Designing a minibinder against a bacterial four helix bundle protein

The site on this four helix bundle protein poses a mixed chemical problem. Its helices present aromatic and aliphatic side chains, which favor burial, alongside lysines and aspartates, which need water or polar partners. A binder must cover the first kind without stranding the second.

Target sequence: MHLDSAKDLYQSIKQTRWTSLKDDLVRSAVRYARLRTDWALATPDQRLEMDRERSRAHTAFIDCCNILSRNMGKAGEDNSWRMKLGDDRKDLGDFACYLHCLLGILSR

Starting binder, 74 residues: MKKKIFSLDQLKKLMKLLAKLPKGASPEEIFEVVKKFLDQKPDYVGEDIKNLILFLVLLYLFSDEDDEEEEEEE

In silico complex, binder last:
């Protein structure tokens, strides 16, 4: 990736109001990681009740990842990471953790 | 055989590099530090993961931050 492509991408981001995507990405990552912890500690009956919310959190994070991938492709950037990441709950959970840490570093 | 797609050890090293930057470093300076770090290091992540990380950096650094805690006042 070179800086000229980065500036073009930045202009696209400003025009499409990507602030919501950034916020949703972080919120869905944190929520998904939290639900994984709660699910691990839950009783079988509680797990049945949580399953809808867990599936919704998983889907919401997938949607954010898909939108991110699509916009990288529109900018001409390699988005092969999306297929490599897949939709497995463990792999997406690992990415959610990574994303949270990365953005925390950048917000300092 | 699990690839470490997202390494927290690499994030810790990146954090150390970014902490050496002066307060108020430009988004372009931060981008260049991250790019150099990724170009030198991730033997096991590949170009696609490097592009993802750089895109996330751009999204965060260059997005319109109209939220309440945008500016570091200290």
């Amino acid at each position: 990736m070179h800086l000229d492509s980065a500036k073009d991408l930045y202009q696209s981001i400003k025009q499409t109001r990507w602030t919501s995507l950034k916020d949703d990405l972080v919120r869905s990552a944190v929520r998904y990681a939290r639900l994984r912890t709660d699910w691990a500690l839950a009783t079988p009956d509680q797990r049945l009740e949580m399953d809808r919310e867990r599936s919704r959190a998983h889907t919401a994070f997938i949607d954010c990842c898909n939108i991110l991938s699509r916009n990288m492709g529109k900018a001409g950037e390699d988005n092969s990471w999306r297929m490599k990441l897949g939709d497995d709950r463990k792999d997406l959970g690992d990415f959610a953790c990574y994303l949270h840490c990365l953005l925390g570093i950048l917000s300092r | 055989m699990k690839k470490k797609i997202f390494s927290l050890d690499q994030l810790k090293k990146l954090m150390k590099l970014l902490a050496k930057l002066p307060k108020g470093a430009s988004p372009e300076e931060i981008f260049e530090v991250v790019k150099k770090f990724l170009d030198q290091k991730p033997d096991y992540v590949g170009e696609d993961i490097k592009n993802l990380i750089l895109f996330l950096v751009l999204l965060y650094l260059f997005s319109d931050e109209d939220d309440e805690e945008e500016e570091e006042e200290e």

All structures and effects described here are computed, from assessing the interface in predicted complexes, and none is measured. Each round applies substitutions to the binder and compares the result with the baseline, the best design so far.

1. Problem: What does p.Ile53Ala/p.Leu54Lys/p.Val57Ile/p.Leu58Ile do to the starting design? Solution: It is expected to hurt. In the baseline these helix 3 residues meet target Tyr98, Met1, Leu106 and Ala6. The variant cannot be placed reliably, so its contacts are unknown. Shrinking one hydrophobic side chain and charging another may weaken this face, but no single substitution can be blamed.

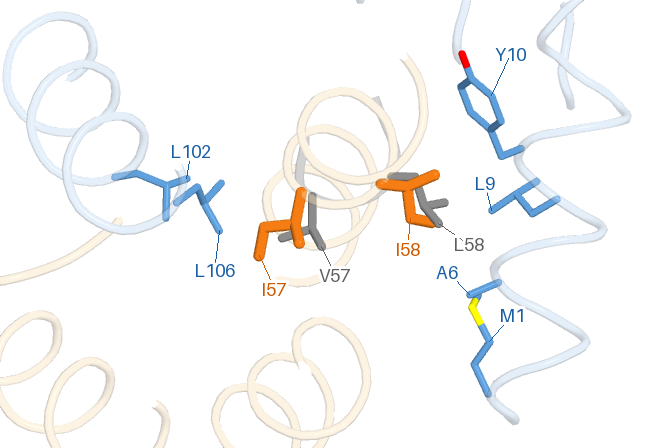
Binder p.Leu58Ile and p.Val57Ile near target Ala6, Tyr10 and Leu106, with old side chains gray, new ones orange and target residues blue. Throughout, dashed lines are the polar contacts of just the one model drawn; the discussion ignores those that don't recur across predictions.

2. Problem: How does p.Leu11Trp/p.Lys35Met/p.Leu59Phe/p.Phe62His fare? Solution: The set is predicted to be damaging. In helix 1, binder Leu11 touches target Tyr98, Cys101, Leu102 and Ile105, whereas Trp11 keeps only Tyr98. Binder His62 lacks the backbone hydrogen bond that Phe62 makes to target Tyr10. These losses may outweigh the gains of binder Met35 against target Met1 and binder Phe59 against target Leu21.

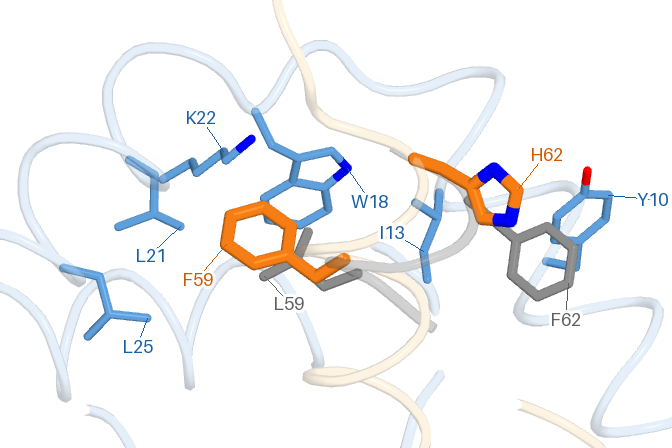
Binder p.Leu59Phe and p.Phe62His near target Tyr10, Trp18, Leu21 and Lys22.

3. Problem: What follows from p.Phe31Asp/p.Phe55Leu/p.Phe62Trp/p.Ser63Pro? Solution: It is expected to hurt badly, and no dependable complex emerges. In the baseline, binder Phe31 covers target Met1, Leu3 and Ala6, and binder Phe55 covers target Leu9, Leu68 and Met72. A charge on nonpolar surface is a plausible liability, as is a proline in helix 3, which also removes the hydrogen bond to target Lys22.

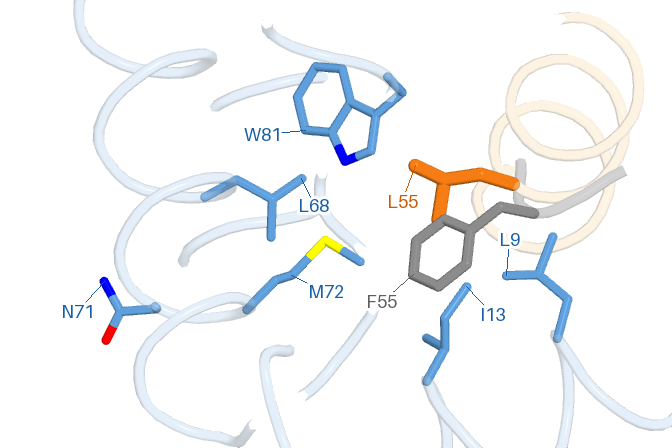
Binder p.Phe55Leu near target Leu9, Leu68 and Met72.

4. Problem: What is the effect of p.Ser63Glu alone? Solution: It is predicted to be advantageous and enters the baseline. At this helix 3 position, a hydrogen bond to target Lys22 becomes a salt bridge. The charge pairing apparently outweighs repulsion from nearby target Asp23. The binder also shifts, bringing its Phe6 against target Asp94, so the benefit may not be purely local.

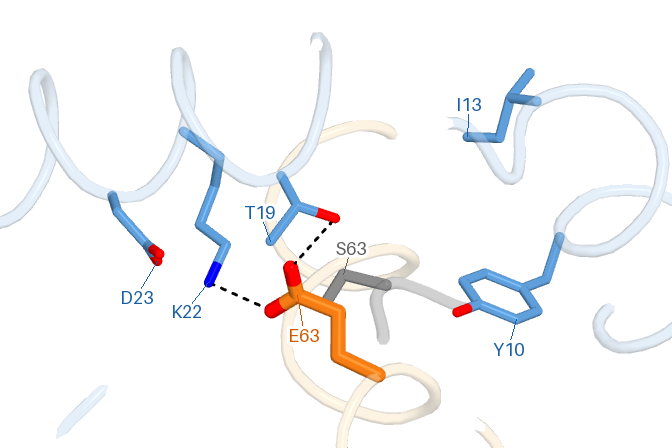
Binder p.Ser63Glu near target Thr19, Lys22 and Asp23.

5. Problem: How does p.Leu58Ser/p.Leu59Ile/p.Leu61Arg/p.Glu63Asp compare? Solution: The combination is predicted to be severely damaging. Binder Ser58 gives up the leucine's hold on target Ala6, Leu9, Tyr10 and Ile13, and binder Ile59 also loses the last two. The shorter binder Asp63 no longer pairs with target Lys22. The binder moves, and a hydrogen bond from its Arg61 to the backbone of target Leu106 seems poor compensation.

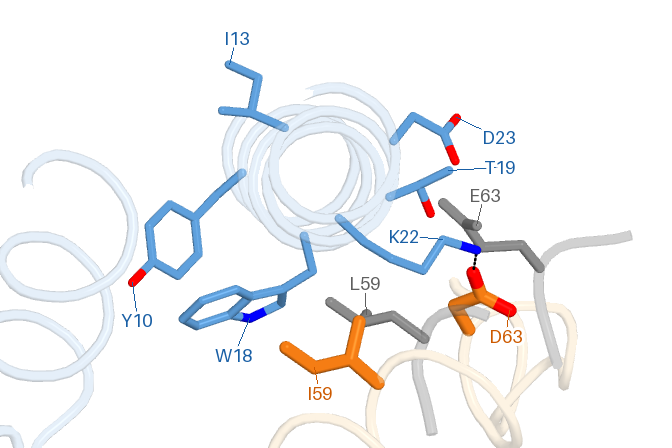
Binder p.Leu59Ile and p.Glu63Asp near target Tyr10, Ile13, Trp18 and Lys22.

6. Problem: What happens with p.Phe6Tyr/p.Tyr60Val? Solution: The pair is expected to hurt greatly. In the binder's opening loop, Tyr6 keeps target Asp94 and Tyr98 but loses Leu85 and Phe95. In helix 3, the smaller Val60 keeps target Leu103 and Leu106 but loses Ser107. The binder also repositions, and this round cannot separate the two substitutions.

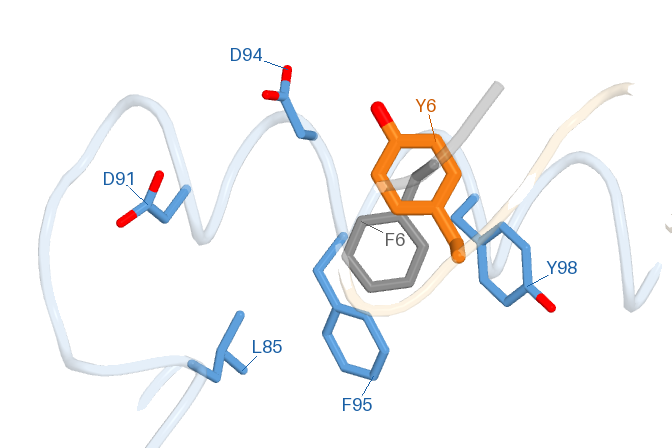
Binder p.Phe6Tyr near target Leu85, Asp94, Phe95 and Tyr98.

7. Problem: What comes of p.Leu8Trp/p.Met15Phe, both in helix 1? Solution: A strongly damaging effect is predicted. Binder Trp8 adds target Cys97 to its contact with Cys101, and Phe15 meets target Ile105 as methionine does. Farther away, binder Ile49 loses target Lys84 and Leu85. The local contacts do not explain the result, though bulky rings may disturb how the binder sits.

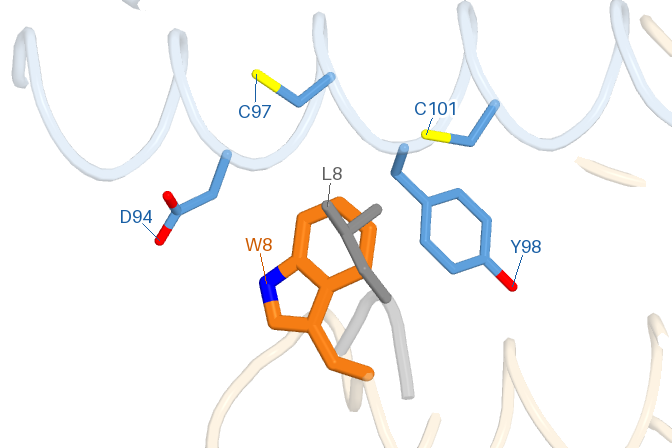
Binder p.Leu8Trp near target Cys97, Tyr98 and Cys101.

8. Problem: What about p.Leu8Phe by itself? Solution: It is expected to hurt. The ring meets target Cys97 in place of Cys101, and binder Leu11 loses Cys101 too. As with the tryptophan set, binder Ile49 leaves target Leu85. This suggests that a compact aliphatic side chain fits position 8 better than a rigid aromatic one.

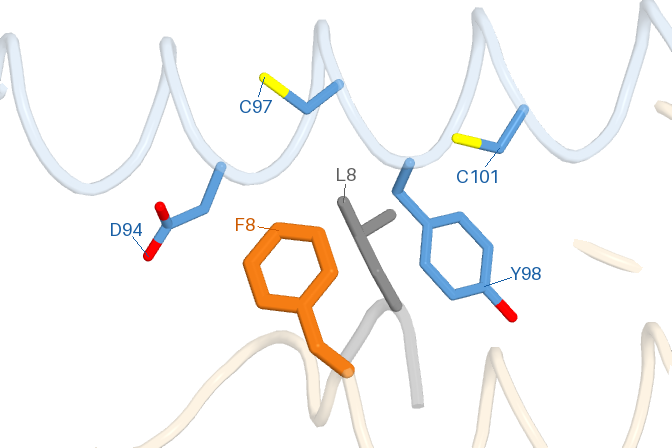
Binder p.Leu8Phe near target Cys97 and Cys101.

9. Problem: What does p.Glu63Gln change? Solution: It is predicted to be damaging. Glutamine has the reach of glutamate without its charge, so the salt bridge to target Lys22 reverts to a hydrogen bond, and the binder shifts. Relief from repulsion by target Asp23 does not appear to repay that. Together with round 4, this suggests the charge itself matters.

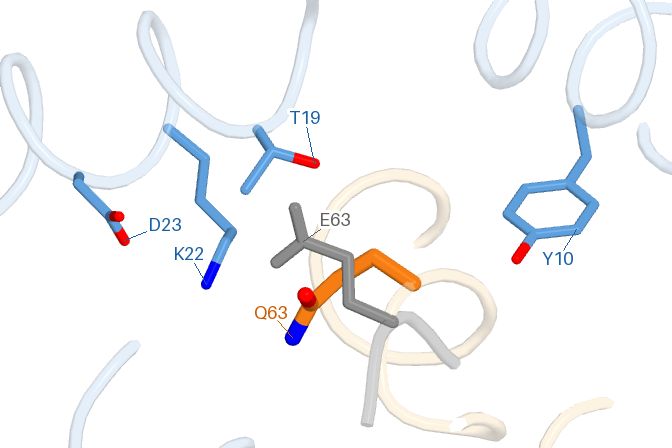
Binder p.Glu63Gln near target Lys22 and Asp23.

10. Problem: How does p.Phe6Tyr/p.Leu52Phe perform? Solution: The pair is expected to help, and both join the baseline. In helix 3, binder Phe52 keeps target Trp81 and Phe95 and extends to Leu68 and Met72, plausibly burying more nonpolar surface. Binder Tyr6 loses target Leu85 but this time retains Phe95. Since it appears here and in round 6, the loss there may owe more to Val60.

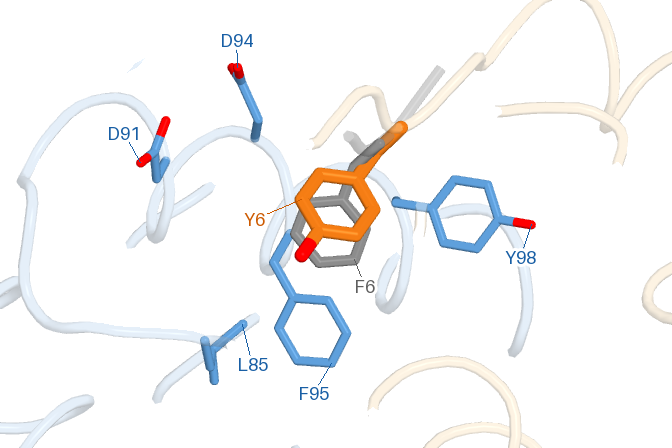
Binder p.Phe6Tyr near target Asp94, Phe95 and Tyr98.

11. Problem: What results from p.Leu38Phe/p.Asp66Glu? Solution: It is predicted to be neutral, so the baseline stands. In helix 2, binder Phe38 rests on target Tyr98, which leucine only grazes. In helix 3, Glu66 forfeits the aspartate's hydrogen bond to target Tyr10 and salt bridge to Lys14. The effects could cancel, or both could be small.

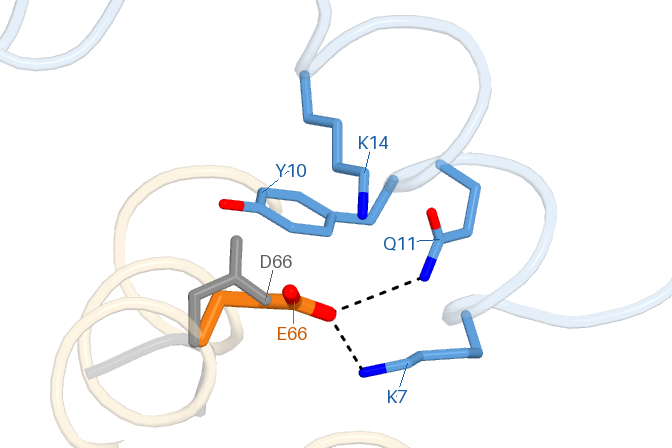
Binder p.Asp66Glu near target Tyr10 and Lys14.

12. Problem: What does p.Leu8Tyr/p.Leu11Trp/p.Glu28His/p.Glu63Ala do? Solution: It is expected to hurt severely, leaving no trustworthy binding arrangement. Large rings replace the binder leucines beside target Tyr98 and Cys101, and alanine cannot form the bridge to target Lys22. Both concerns echo earlier rounds, but neither is separated from the change to binder Glu28, which lies against target Leu3.

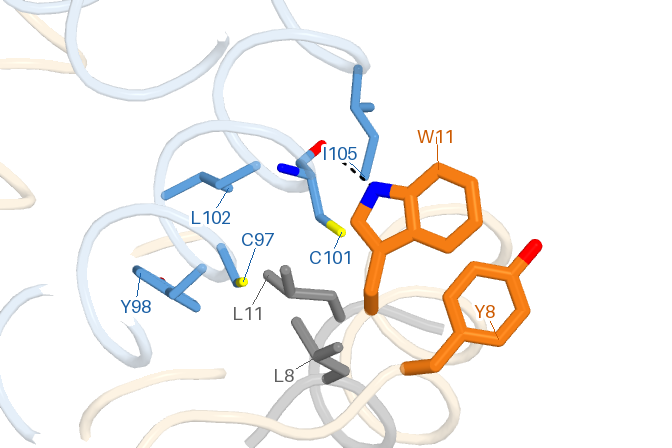
Binder p.Leu11Trp and p.Leu8Tyr near target Tyr98, Cys101, Leu102 and Ile105.

13. Problem: How does p.Leu18Asn/p.Leu59Lys turn out? Solution: It is predicted to be highly damaging, and the binder's placement becomes uncertain. Binder Leu59 lies among target Tyr10, Ile13, Trp18 and Lys22, so a lysine there would bring charge into largely nonpolar surroundings, beside a like charge. Binder Leu18 only brushes the target, though asparagine could destabilize helix 1.

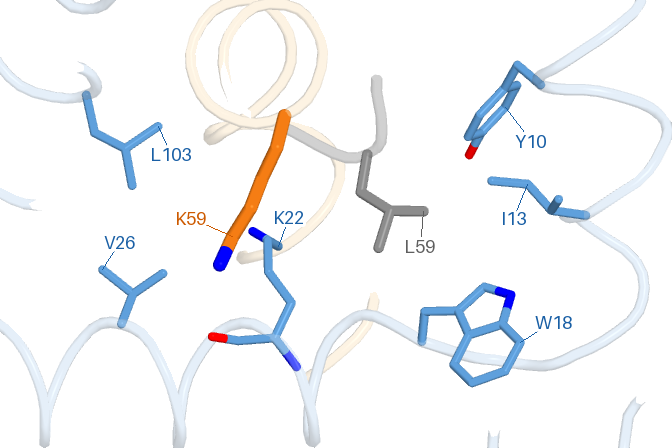
Binder p.Leu59Lys, laid onto the earlier design's pose, near target Tyr10, Ile13, Trp18 and Lys22.

14. Problem: What is the consequence of p.Ile30Tyr/p.Leu59Ala? Solution: The pair is expected to hurt a great deal. Binder Ala59 retains target Lys22 but no longer reaches Tyr10, Ile13 or Trp18, probably leaving that patch underfilled. In helix 2, binder Tyr30 gains firmer contact with target Leu106, which does not rescue the pair.

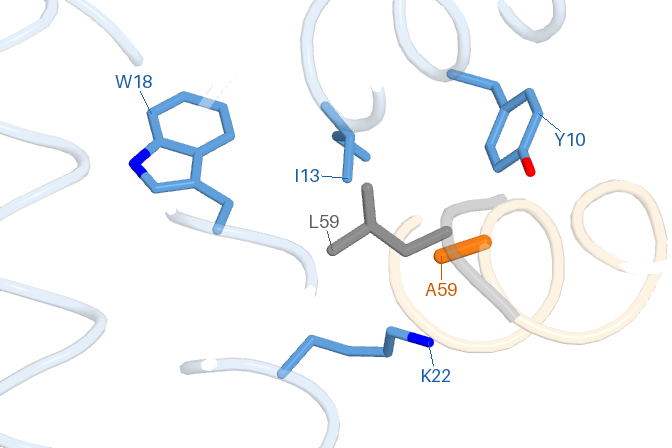
Binder p.Leu59Ala near target Tyr10, Ile13, Trp18 and Lys22.

15. Problem: What does p.Asp66Glu do on its own? Solution: It is predicted to be tolerated, with no clear gain, and is not kept. The longer side chain only skims target Tyr10, Lys14 and Thr19, so the aspartate's hydrogen bond and salt bridge seem dispensable. Comparison with round 11 implies that binder Phe38 also has little effect in this background.

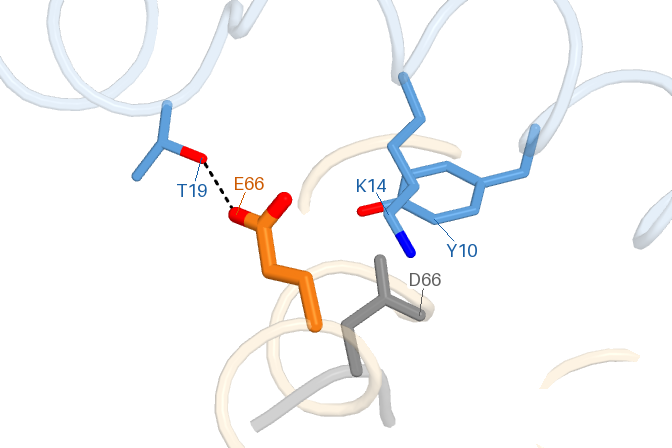
Binder p.Asp66Glu near target Tyr10, Lys14 and Thr19.

16. Problem: How does p.Met1Ser/p.Met15Lys/p.Asp48Glu/p.Phe62Tyr fare? Solution: The set is predicted to be advantageous and becomes the baseline. At the start of helix 3, binder Glu48 trades a hydrogen bond to target Ser80 for contact with Trp81, and escapes the like charge of Asp78. Binder Lys15 still meets target Ile105, while binder Ser1 and Tyr62 make no persistent contact. Reduced repulsion may contribute, but nothing isolates it.

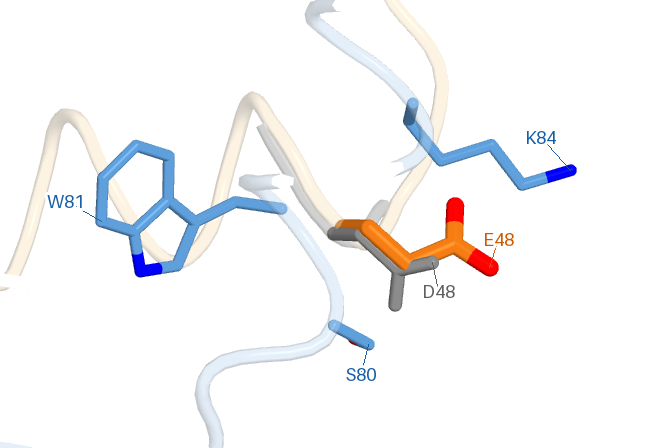
Binder p.Asp48Glu near target Ser80, Trp81 and Lys84.

17. Problem: What follows from p.Glu48Asp/p.Phe52Lys? Solution: It is expected to hurt badly, with no reliable complex predicted. Binder Phe52 sits among target Leu68, Met72, Trp81 and Phe95, where a lysine would have to shed water without a charged partner. That is the likelier cause, since earlier baselines accommodate binder Asp48.

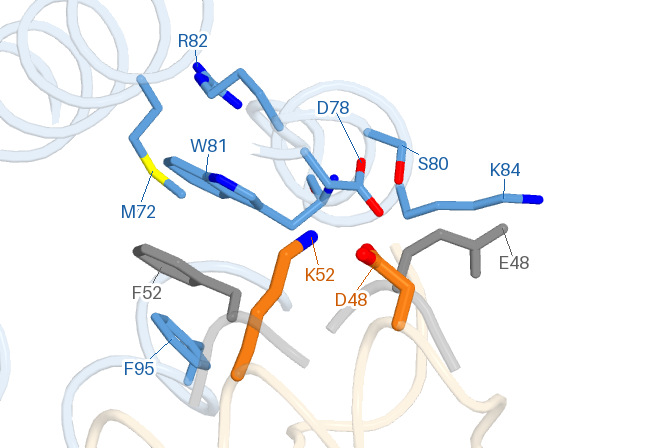
Binder p.Phe52Lys and p.Glu48Asp, laid onto the earlier design's pose, near target Met72, Trp81, Lys84 and Phe95.

18. Problem: What happens with p.Tyr6Ile/p.Phe52Tyr/p.Glu63Ile/p.Asp66Lys? Solution: Severe damage is predicted, and the variant finds no credible position. The set removes the binder's ring beside target Phe95 and Tyr98, adds a hydroxyl at the nonpolar pocket around target Trp81, and abolishes the bridge to target Lys22. It also reverses a charge near target Lys14. Any of these could contribute.

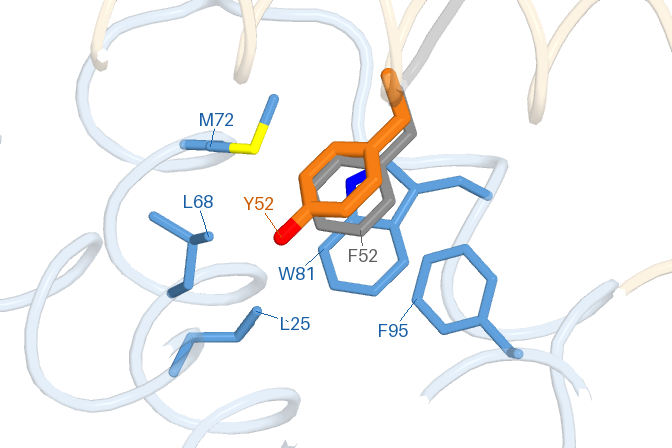
Binder p.Phe52Tyr, laid onto the earlier design's pose, near target Leu68, Met72, Trp81 and Phe95.

19. Problem: What is the effect of p.Leu38Phe/p.Phe52Leu/p.Ile53Leu/p.Leu59Met? Solution: The set is expected to help and is carried forward. Flexible binder Met59 adds target Tyr10 and Thr19 to Trp18 and Lys22, and binder Leu53 adds target Leu102 to Phe95 and Tyr98. Binder Phe38 settles against target Tyr98, to which binder Gln10 now hydrogen bonds. Binder Leu52 gives up target Leu68 and Met72, so the broader coverage elsewhere presumably compensates, though credit cannot be divided.

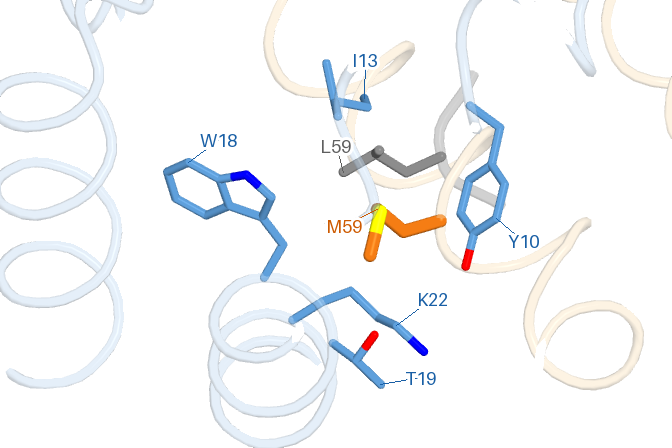
Binder p.Leu59Met near target Tyr10, Trp18, Thr19 and Lys22.

The round 19 design is the best overall, with a confidently modelled interface and a large predicted advantage over the start. It carries p.Met1Ser/p.Phe6Tyr/p.Met15Lys/p.Leu38Phe/p.Asp48Glu/p.Ile53Leu/p.Leu59Met/p.Phe62Tyr/p.Ser63Glu, with position 52 back at leucine.

Final binder: SKKKIYSLDQLKKLKKLLAKLPKGASPEEIFEVVKKFFDQKPDYVGEEIKNLLLFLVLMYLYEDEDDEEEEEEE

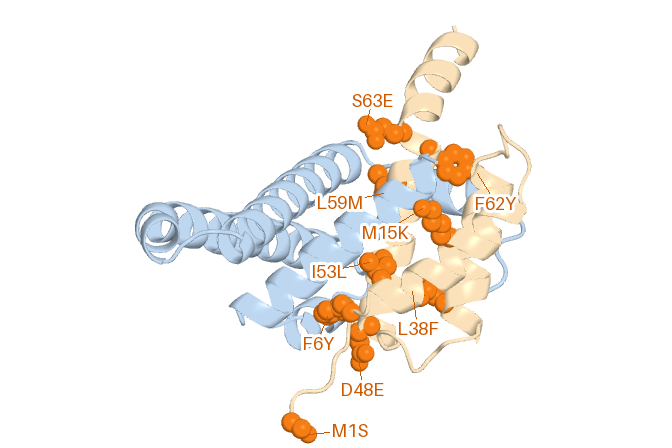
The whole final complex, with the target pale blue, the binder pale orange and side chains that differ from the start as orange spheres.

What does this target want from a binder? The predictions favor a hydrophobic helix 3 face, with leucine or phenylalanine at binder position 52 against target Trp81 and Phe95, and sizeable aliphatic side chains at 53, 58 and 59, the last being leucine or methionine beside target Trp18. The favored designs also keep leucines at 8 and 11 near target Tyr98 and Cys101, and aromatic rings at 6, 31, 55 and 60. Among polar positions, the clearest preference is glutamate at 63, paired with target Lys22. Glutamate at 48 belongs to a favorable set, while 66 accepts either acid.

The predictions disfavor an aromatic ring at binder position 8 and removal of the charge at 63, both tested singly. On the weaker evidence of combined substitutions, they also argue against tryptophan at 11, charges at 31, 52 or 59, small side chains at 53, 58, 59 or 60, and proline in helix 3.